The surface covered by the binder is a largely greasy patch built from one helix and the neighboring strands and loops, with several arginines around it. It belongs to the ferrous iron transporter FeoA-like domain-containing protein from Bacillaceae, and the sequence used may be a single domain of that protein. The binder is a nanobody.

Target sequence: MTLTELKEGESAYITTLEGVQQLVKKRLLHIGLDEGSYVTLHRILPIGGPCLLECSGQMIGIRRKDARKIKVKKI

Starting nanobody sequence: QVQLVETGGGLVQPGGSLRLSCAASGFTFSSSGMGWARQVPGKGLEWVSYISSGGSAAYQDSVKGRFTISRDNAKSTVYLQMNSLKPEDTAVYYCATDGGDTGIMLFGSSWGQGTQVTVSS

Computed backbone of the complex, before any changes:
Amino acid sequence: MTLTELKEGESAYITTLEGVQQLVKKRLLHIGLDEGSYVTLHRILPIGGPCLLECSGQMIGIRRKDARKIKVKKI
Amino acid sequence: QVQLVETGGGLVQPGGSLRLSCAASGFTFSSSGMGWARQVPGKGLEWVSYISSGGSAAYQDSVKGRFTISRDNAKSTVYLQMNSLKPEDTAVYYCATDGGDTGIMLFGSSWGQGTQVTVSS
């Protein structure tokens, strides 16, 4: 499943970033978000806004178009 | 690179008003969404408001009717008008953007230092 298919409050592990644009992937890796990372979907902001994640004590927003490329496994 | 500078915080009594400003640079402001979040003492970060590049606004339920987000693309600035303030609104307020090269929106001190809002009698 993709990150955008989680419900608010659900947690998952990232299984692959293969489909993510290279510049976005590089930034995610730099901030410590990689395959195997435990993430919790905090909010999907309305009006086409980003998906907000909690990961390792950080709150990170990812554009929906990029989040659709992130594969996860629900816990 | 992306810079966000929050101002306008302060100490106010319950029922008072404050207007926060966030001056943005380093990205195409007019094509980016902007948002506010707050760090409440003893709690994690909490989303407050979002405004799309087209000017459509959304709010967390606890602030609807009291807070208004707006933007001025000519000044590359987003605002948060906070009315009818309550002690529960006490927090450090951070703005954030989904702009820049990657569209990654980081909250907290990643781009700006935030502005302290304290609502206390």

Residues are numbered sequentially along each chain. On the target, the helix contributes Leu23, Val24, Arg27, Leu28 and Ile31. The strands add residues such as Leu45, Pro50, Leu52, Met59 and Gly61, and Pro46, Ile47 and Arg63 sit in loops.

In the starting model, the nanobody's CDR3 did most of the work. Its Asp101 and Thr102 met the helix, Ile104 packed against Arg27 and Leu28, and Met105 and Phe107 paired backbone to backbone with target Gly61 and Met59. CDR2 residues Tyr50, Ser56 and Ala58, with framework residues Leu45 and Trp47, covered the strand and loop side.

Everything said here about structure or binding was computed; nothing was tested at the bench. Each design below was compared with the template, meaning the best-scoring design up to that point.

## Design 1: Thr102Asp

The mutation Thr102Asp, in CDR3, is predicted to be beneficial, and the design became the new template. Thr102 had packed on target Leu23, Val24 and Arg27, with a hydrogen bond from its backbone to Arg63. Asp102 kept all of that and added a salt bridge with Arg27. A few framework and CDR2 contacts were lost, so the likeliest reason for the gain is the new pairing of opposite charges.

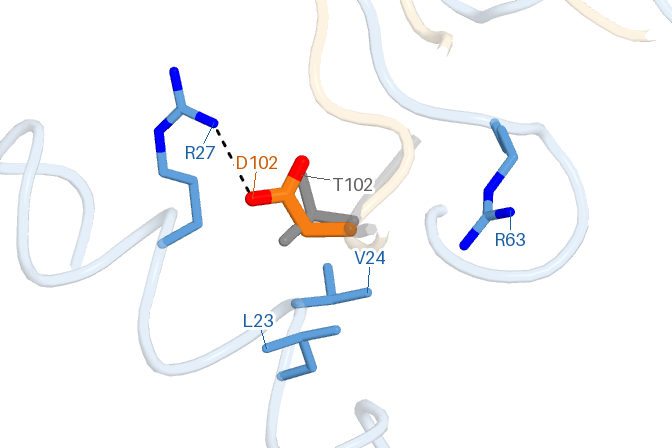
Close-up of Thr102Asp, with the old side chain in gray, the new one in orange and target residues Leu23, Val24, Arg27 and Arg63 in blue. Only one of the repeated predictions is pictured each time, with dashes for its possible hydrogen bonds; the text counts only contacts that most of the models share.

## Design 2: Asp98Tyr

Asp98Tyr, near the start of CDR3, scored far below the template and was not kept. Asp98 had made no steady contact with the target, whereas Tyr98 packed on target Pro50 and Arg63. Meanwhile the binder's Asp102 lost its packing on Val24 and its backbone hydrogen bond to Arg63. The bulky ring may have gained its own contacts at the expense of its neighbor's.

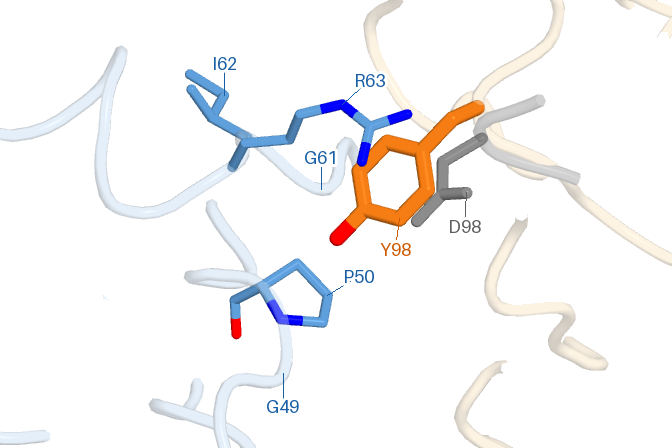
Close-up of Asp98Tyr, with target residues Gly49, Pro50, Gly61, Ile62 and Arg63.

## Design 3: Ile104Val

Shortening a CDR3 side chain with Ile104Val is predicted to be deleterious, so the template stayed as it was. Ile104 had packed on target Arg27, Leu28 and Ile62; Val104 reached only Arg27. Valine is the smaller side chain, and it probably left this greasy spot less well filled.

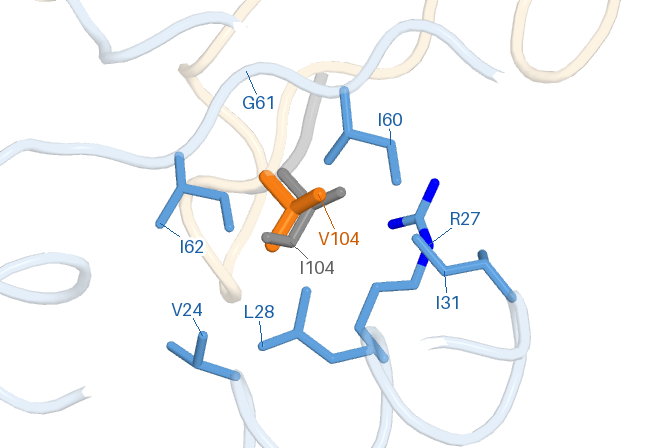
Close-up of Ile104Val, with target residues Val24, Arg27, Leu28, Ile31, Ile60, Gly61 and Ile62.

## Design 4: Gly103Ser

Gly103Ser, in the middle of CDR3, brought a predicted loss, and the template was retained. Gly103 had lain only at the edge of target Gly61 and Arg63. Ser103 looked busier: it formed a backbone-to-backbone hydrogen bond with Arg63, packed on that residue and hydrogen-bonded to Asp66, while the binder's Asp98 gained a salt bridge with Arg63. Against this, Asp102 lost its packing on Leu23 and Val24, and Ile104 lost Ile62. The new polar contacts may not have made up for the lost packing.

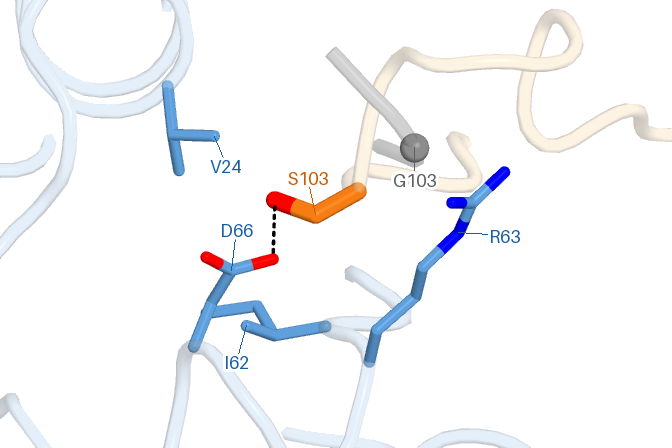
Close-up of Gly103Ser, with target residues Val24, Ile62, Arg63 and Asp66.

## Design 5: Met105Leu

The exchange of one greasy CDR3 side chain for another, Met105Leu, scored far below the template and was dropped. Leu105 kept both the backbone pairing with target Gly61 and the packing on it. The only listed loss was at the binder's Leu106, which no longer touched Ile31. That seems too little to account for so large a drop. Leucine's branched shape may suit the site less well than methionine's slim chain, but the contacts do not settle it.

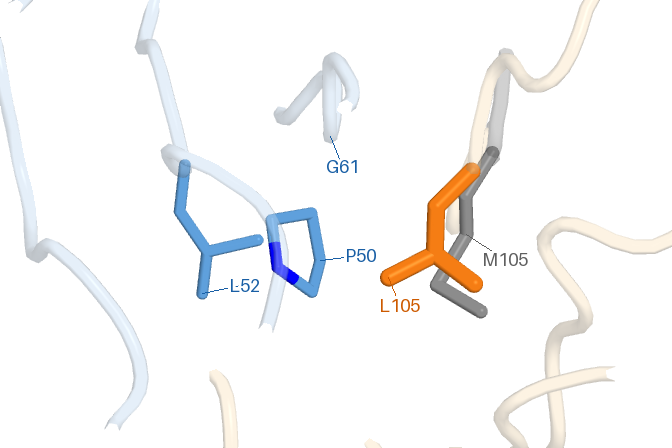
Close-up of Met105Leu, with target residues Pro50, Leu52 and Gly61.

## Design 6: Met105Phe

Met105Phe, at the same CDR3 position, is predicted to be strongly deleterious, and the template did not change. Met105 had packed on target Gly61 and paired with it through the backbone. With Phe105, the model could not place the binder reliably, so there are no dependable new contacts to compare. A rigid aromatic ring may simply be too bulky here.

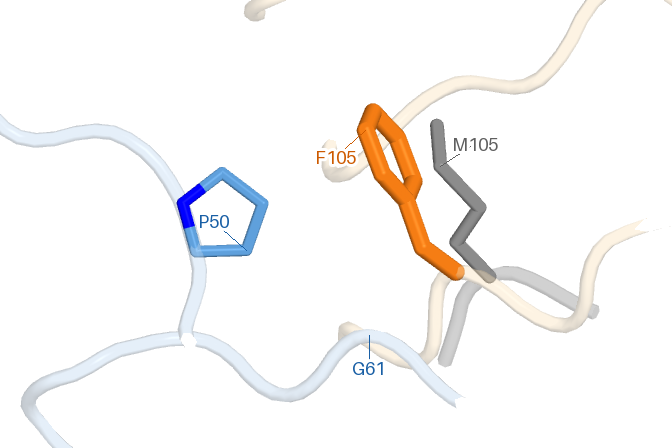
Close-up of Met105Phe, with target residues Pro50 and Gly61.

## Design 7: Ile104Glu

Placing a charge in CDR3 with Ile104Glu led to a large predicted loss, and the mutation was not carried forward. Ile104 had packed on target Arg27, Leu28 and Ile62, but the binding pose with Glu104 was too uncertain to read. Arg27 might have been expected to welcome a negative charge. The greasy Leu28 and Ile62 would not, which is a plausible reason for the drop.

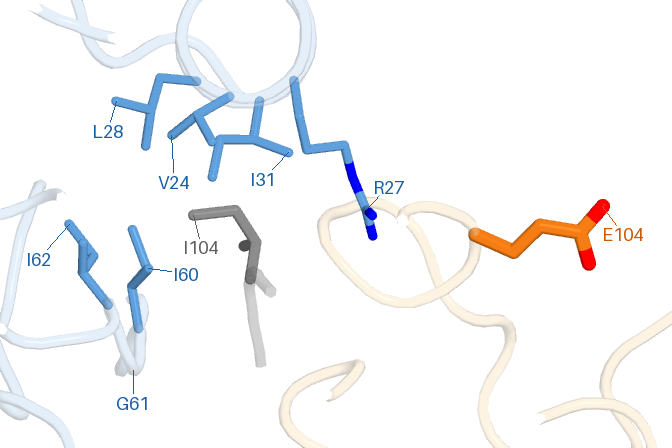
Close-up of Ile104Glu, the variant laid onto the earlier design's pose, with target residues Val24, Arg27, Leu28, Ile31, Ile60, Gly61 and Ile62.

## Design 8: Asp102Ser

Asp102Ser scored below the template, which therefore kept its aspartate. In CDR3, Asp102 had packed on target Leu23, Val24 and Arg27, formed a salt bridge with Arg27 and hydrogen-bonded through its backbone to Arg63. Only the packing on Arg27 survived with Ser102. Serine is uncharged and cannot replace the salt bridge, which probably explains at least part of the loss.

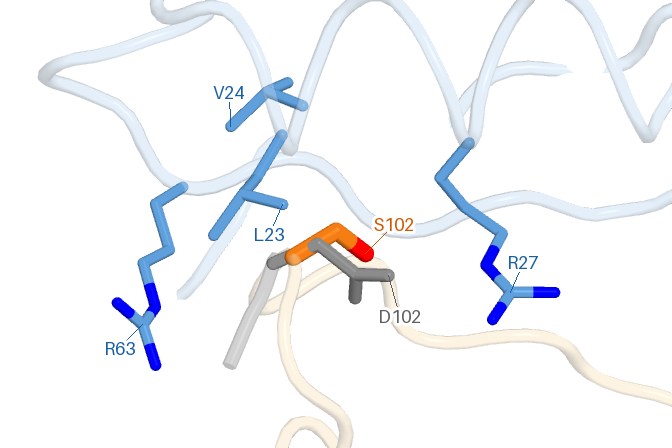
Close-up of Asp102Ser, with target residues Leu23, Val24, Arg27 and Arg63.

## Design 9: Gly103Asp

With Gly103Asp, in CDR3, the prediction fell far below the template, and the glycine was kept. Gly103 had only grazed target Gly61 and Arg63, and the model gave no trustworthy placement for Asp103. A negative charge near Arg63 might look attractive, yet Ser103 had also scored lower. The loop may need glycine's small size or flexibility at this point.

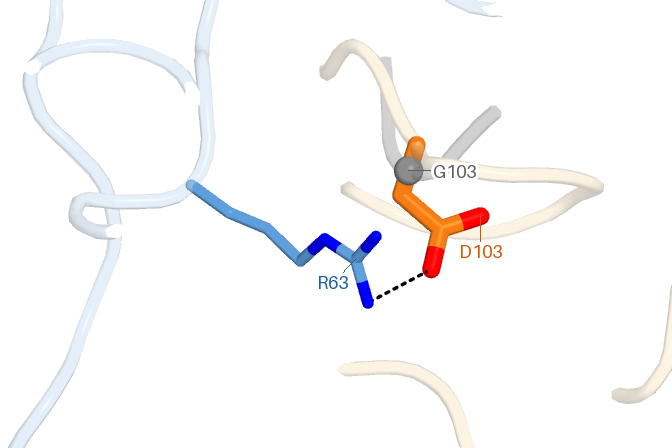
Close-up of Gly103Asp, with target residue Arg63.

## Design 10: Ser52Tyr

Ser52Tyr, in CDR2, is predicted to be beneficial and gave a new template, now carrying Tyr52 alongside Asp102. Ser52 had made no steady contact with the target. The side chain of Tyr52 hydrogen-bonded to the backbone of target Pro46, and the residue packed on Gly49. Elsewhere, the binder's Leu45 gained Gln58 and Met59, and Leu106 gained Gln58. A large side chain that is both aromatic and polar appears to have put an idle position to use.

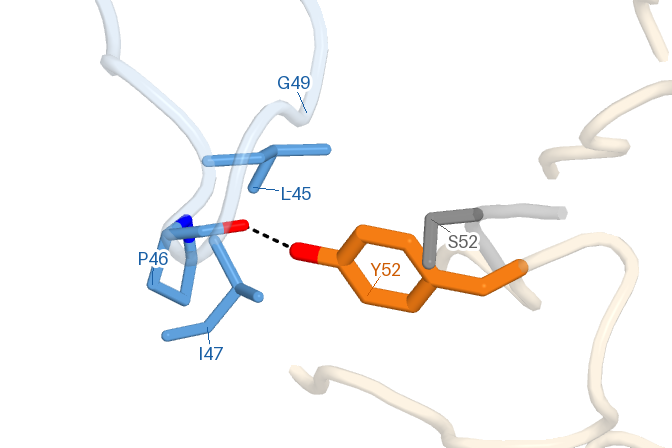
Close-up of Ser52Tyr, with target residues Leu45, Pro46, Ile47 and Gly49.

## Design 11: Asp98Tyr on the new template

Asp98Tyr, now tried alongside Tyr52, was again predicted to be strongly deleterious, and Asp98 stayed. As before, Tyr98 packed on target Pro50 and Arg63, while the binder's Asp102 lost Val24 and its backbone hydrogen bond to Arg63. Leu45 also lost Gln58, and the binder's Lys64 came close to target Arg43, which has the same charge. The repeated disturbance around Asp102 fits the idea that a bulky ring at position 98 is poorly tolerated.

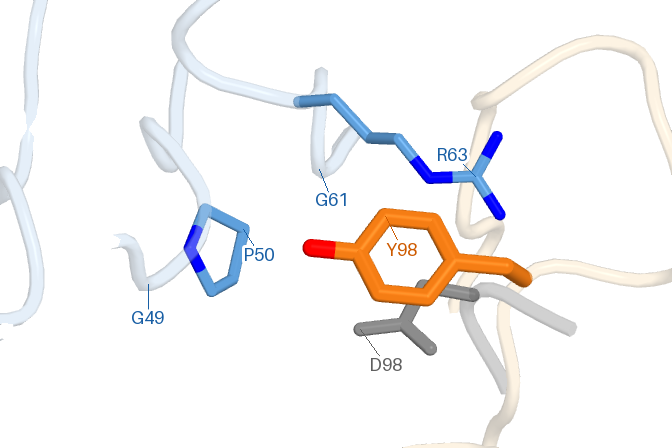
Close-up of Asp98Tyr on the later template, with target residues Gly49, Pro50, Gly61 and Arg63.

## Design 12: Tyr50Met

Replacing a CDR2 aromatic with a slimmer, flexible side chain, Tyr50Met, brought a predicted gain, and Met50 joined the template. Tyr50 had packed on target Leu45 and Pro50; Met50 kept only Leu45. The surroundings improved, however. The backbone of the binder's Trp47 hydrogen-bonded to His42, Tyr52 gained Ile47 and Ala58 gained Pro46. Removing the bulky ring may have let these neighbors settle closer to the target.

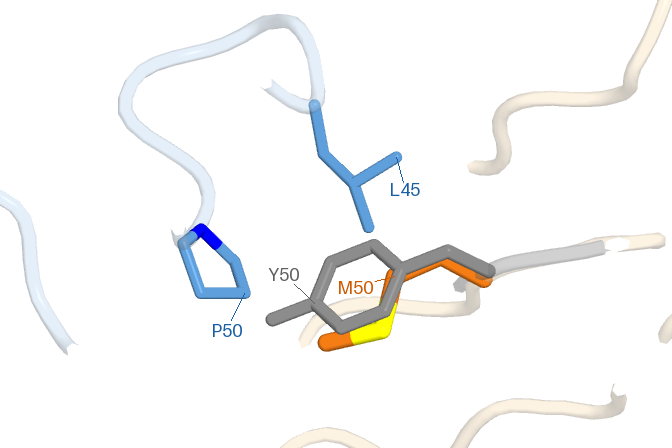
Close-up of Tyr50Met, with target residues Leu45 and Pro50.

## Design 13: Met105Phe on the new template

Met105Phe returned alongside Tyr52 and Met50, and once more scored far below the template, so Met105 remained. This time the pose could be read. Phe105 kept the backbone pairing and packing with target Gly61 and even added packing on Pro50. The contacts therefore do not explain the loss, though the ring's bulk remains a reasonable suspect.

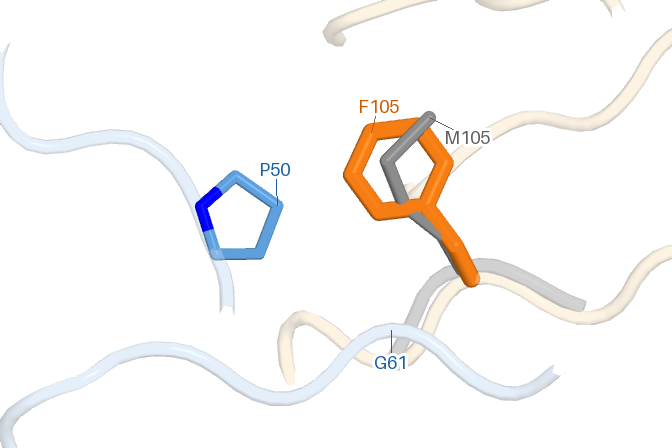
Close-up of Met105Phe on the later template, with target residues Pro50 and Gly61.

## Design 14: Ile104Leu

A change between side chains of equal size, Ile104Leu in CDR3, is predicted to be deleterious and was not adopted. Leu104 kept Ile104's packing on target Arg27 and Ile62 and added Leu28. Further away, the binder's Leu45 lost Gln58, and Trp47 lost its backbone hydrogen bond to His42. Since greasiness and size hardly changed, the shape of the side chain may matter here.

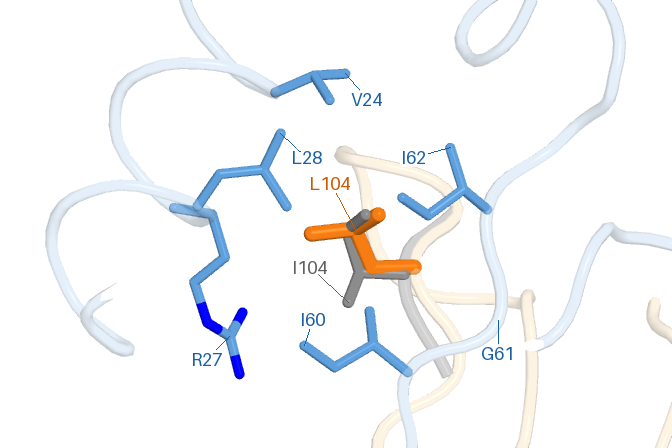
Close-up of Ile104Leu, with target residues Val24, Arg27, Leu28, Ile60, Gly61 and Ile62.

## Design 15: Tyr52Phe

Tyr52Phe, which removes only a hydroxyl group from the CDR2 ring, caused a large predicted loss, and the tyrosine was kept. Tyr52 had hydrogen-bonded through its side chain to the backbone of target Pro46 and packed on Ile47 and Gly49. No reliable pose emerged for Phe52. Phenylalanine cannot make that hydrogen bond, so the ring alone is probably not enough.

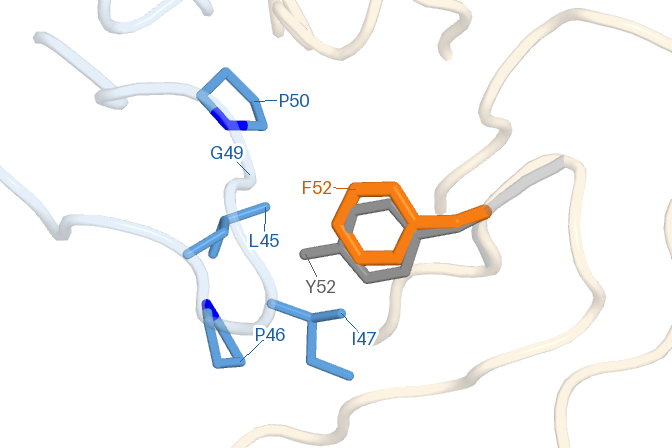
Close-up of Tyr52Phe, the variant laid onto the earlier design's pose, with target residues Leu45, Pro46, Ile47, Gly49 and Pro50.

## Design 16: Phe107Tyr

The reverse kind of change, Phe107Tyr in CDR3, adds a hydroxyl group and scored far below the template, which was left unaltered. Tyr107 kept both the backbone pairing with target Met59 and the packing on it. The binder's Trp47 and Met50 even gained contacts, with Met59 and Pro50 respectively. Nothing in the contacts explains the drop; a polar group may be unwelcome in such a greasy setting.

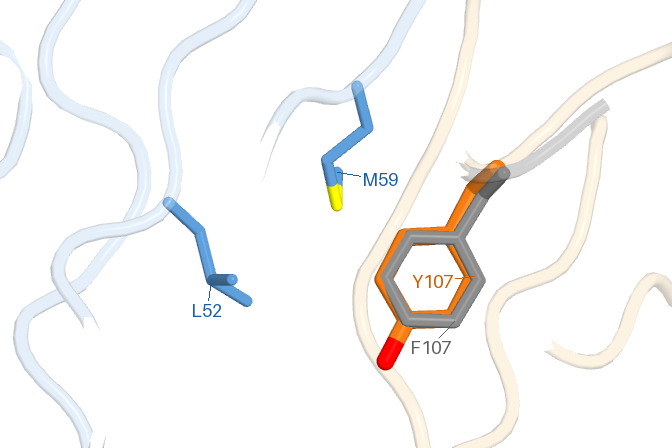
Close-up of Phe107Tyr, with target residues Leu52 and Met59.

## The best design and what this target wants

The best design overall was the one made with Tyr50Met, which carries Thr102Asp, Ser52Tyr and Tyr50Met together. It scores far above the starting nanobody, and its predicted interface is confident.

Final nanobody sequence: QVQLVETGGGLVQPGGSLRLSCAASGFTFSSSGMGWARQVPGKGLEWVSMIYSGGSAAYQDSVKGRFTISRDNAKSTVYLQMNSLKPEDTAVYYCATDGGDDGIMLFGSSWGQGTQVTVSS

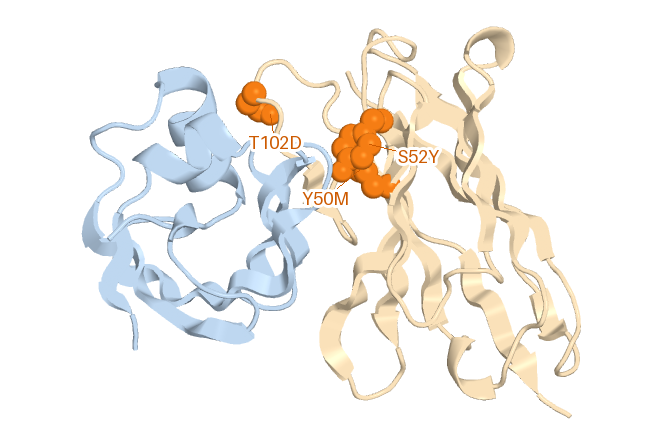
The whole final complex, with the target in pale blue, the binder in pale orange and the side chains that differ from the start as orange spheres.

The predictions favor a binder that meets the target's helix with a negative charge at position 102. Aspartate there can pair with target Arg27 while packing beside Leu23 and Val24, and it scored above both threonine and serine.

Next to it, position 104 wants a greasy side chain, with isoleucine the best of those tried. Valine and leucine both scored lower, and glutamate much lower. Position 103 is best left as glycine, since serine and aspartate each brought a loss, even when serine made new polar contacts.

Further along CDR3, methionine is favored at 105 and phenylalanine at 107, where each pairs through its backbone with the target strands. Leucine or phenylalanine at 105, and tyrosine at 107, scored far lower, for reasons the contacts leave open. A bulky tyrosine at position 98 is best avoided, as it did badly on two templates.

In CDR2, position 52 wants tyrosine, with both its ring and its hydroxyl group, to reach the Pro46 to Gly49 stretch of the target. Position 50 favored methionine over tyrosine, although that was seen only with Tyr52 already in place.

The broader lesson is that a new contact is not a gain in itself. Several mutations added contacts and still scored lower, so a change should be judged by what it does to its neighbors as well as by what it touches.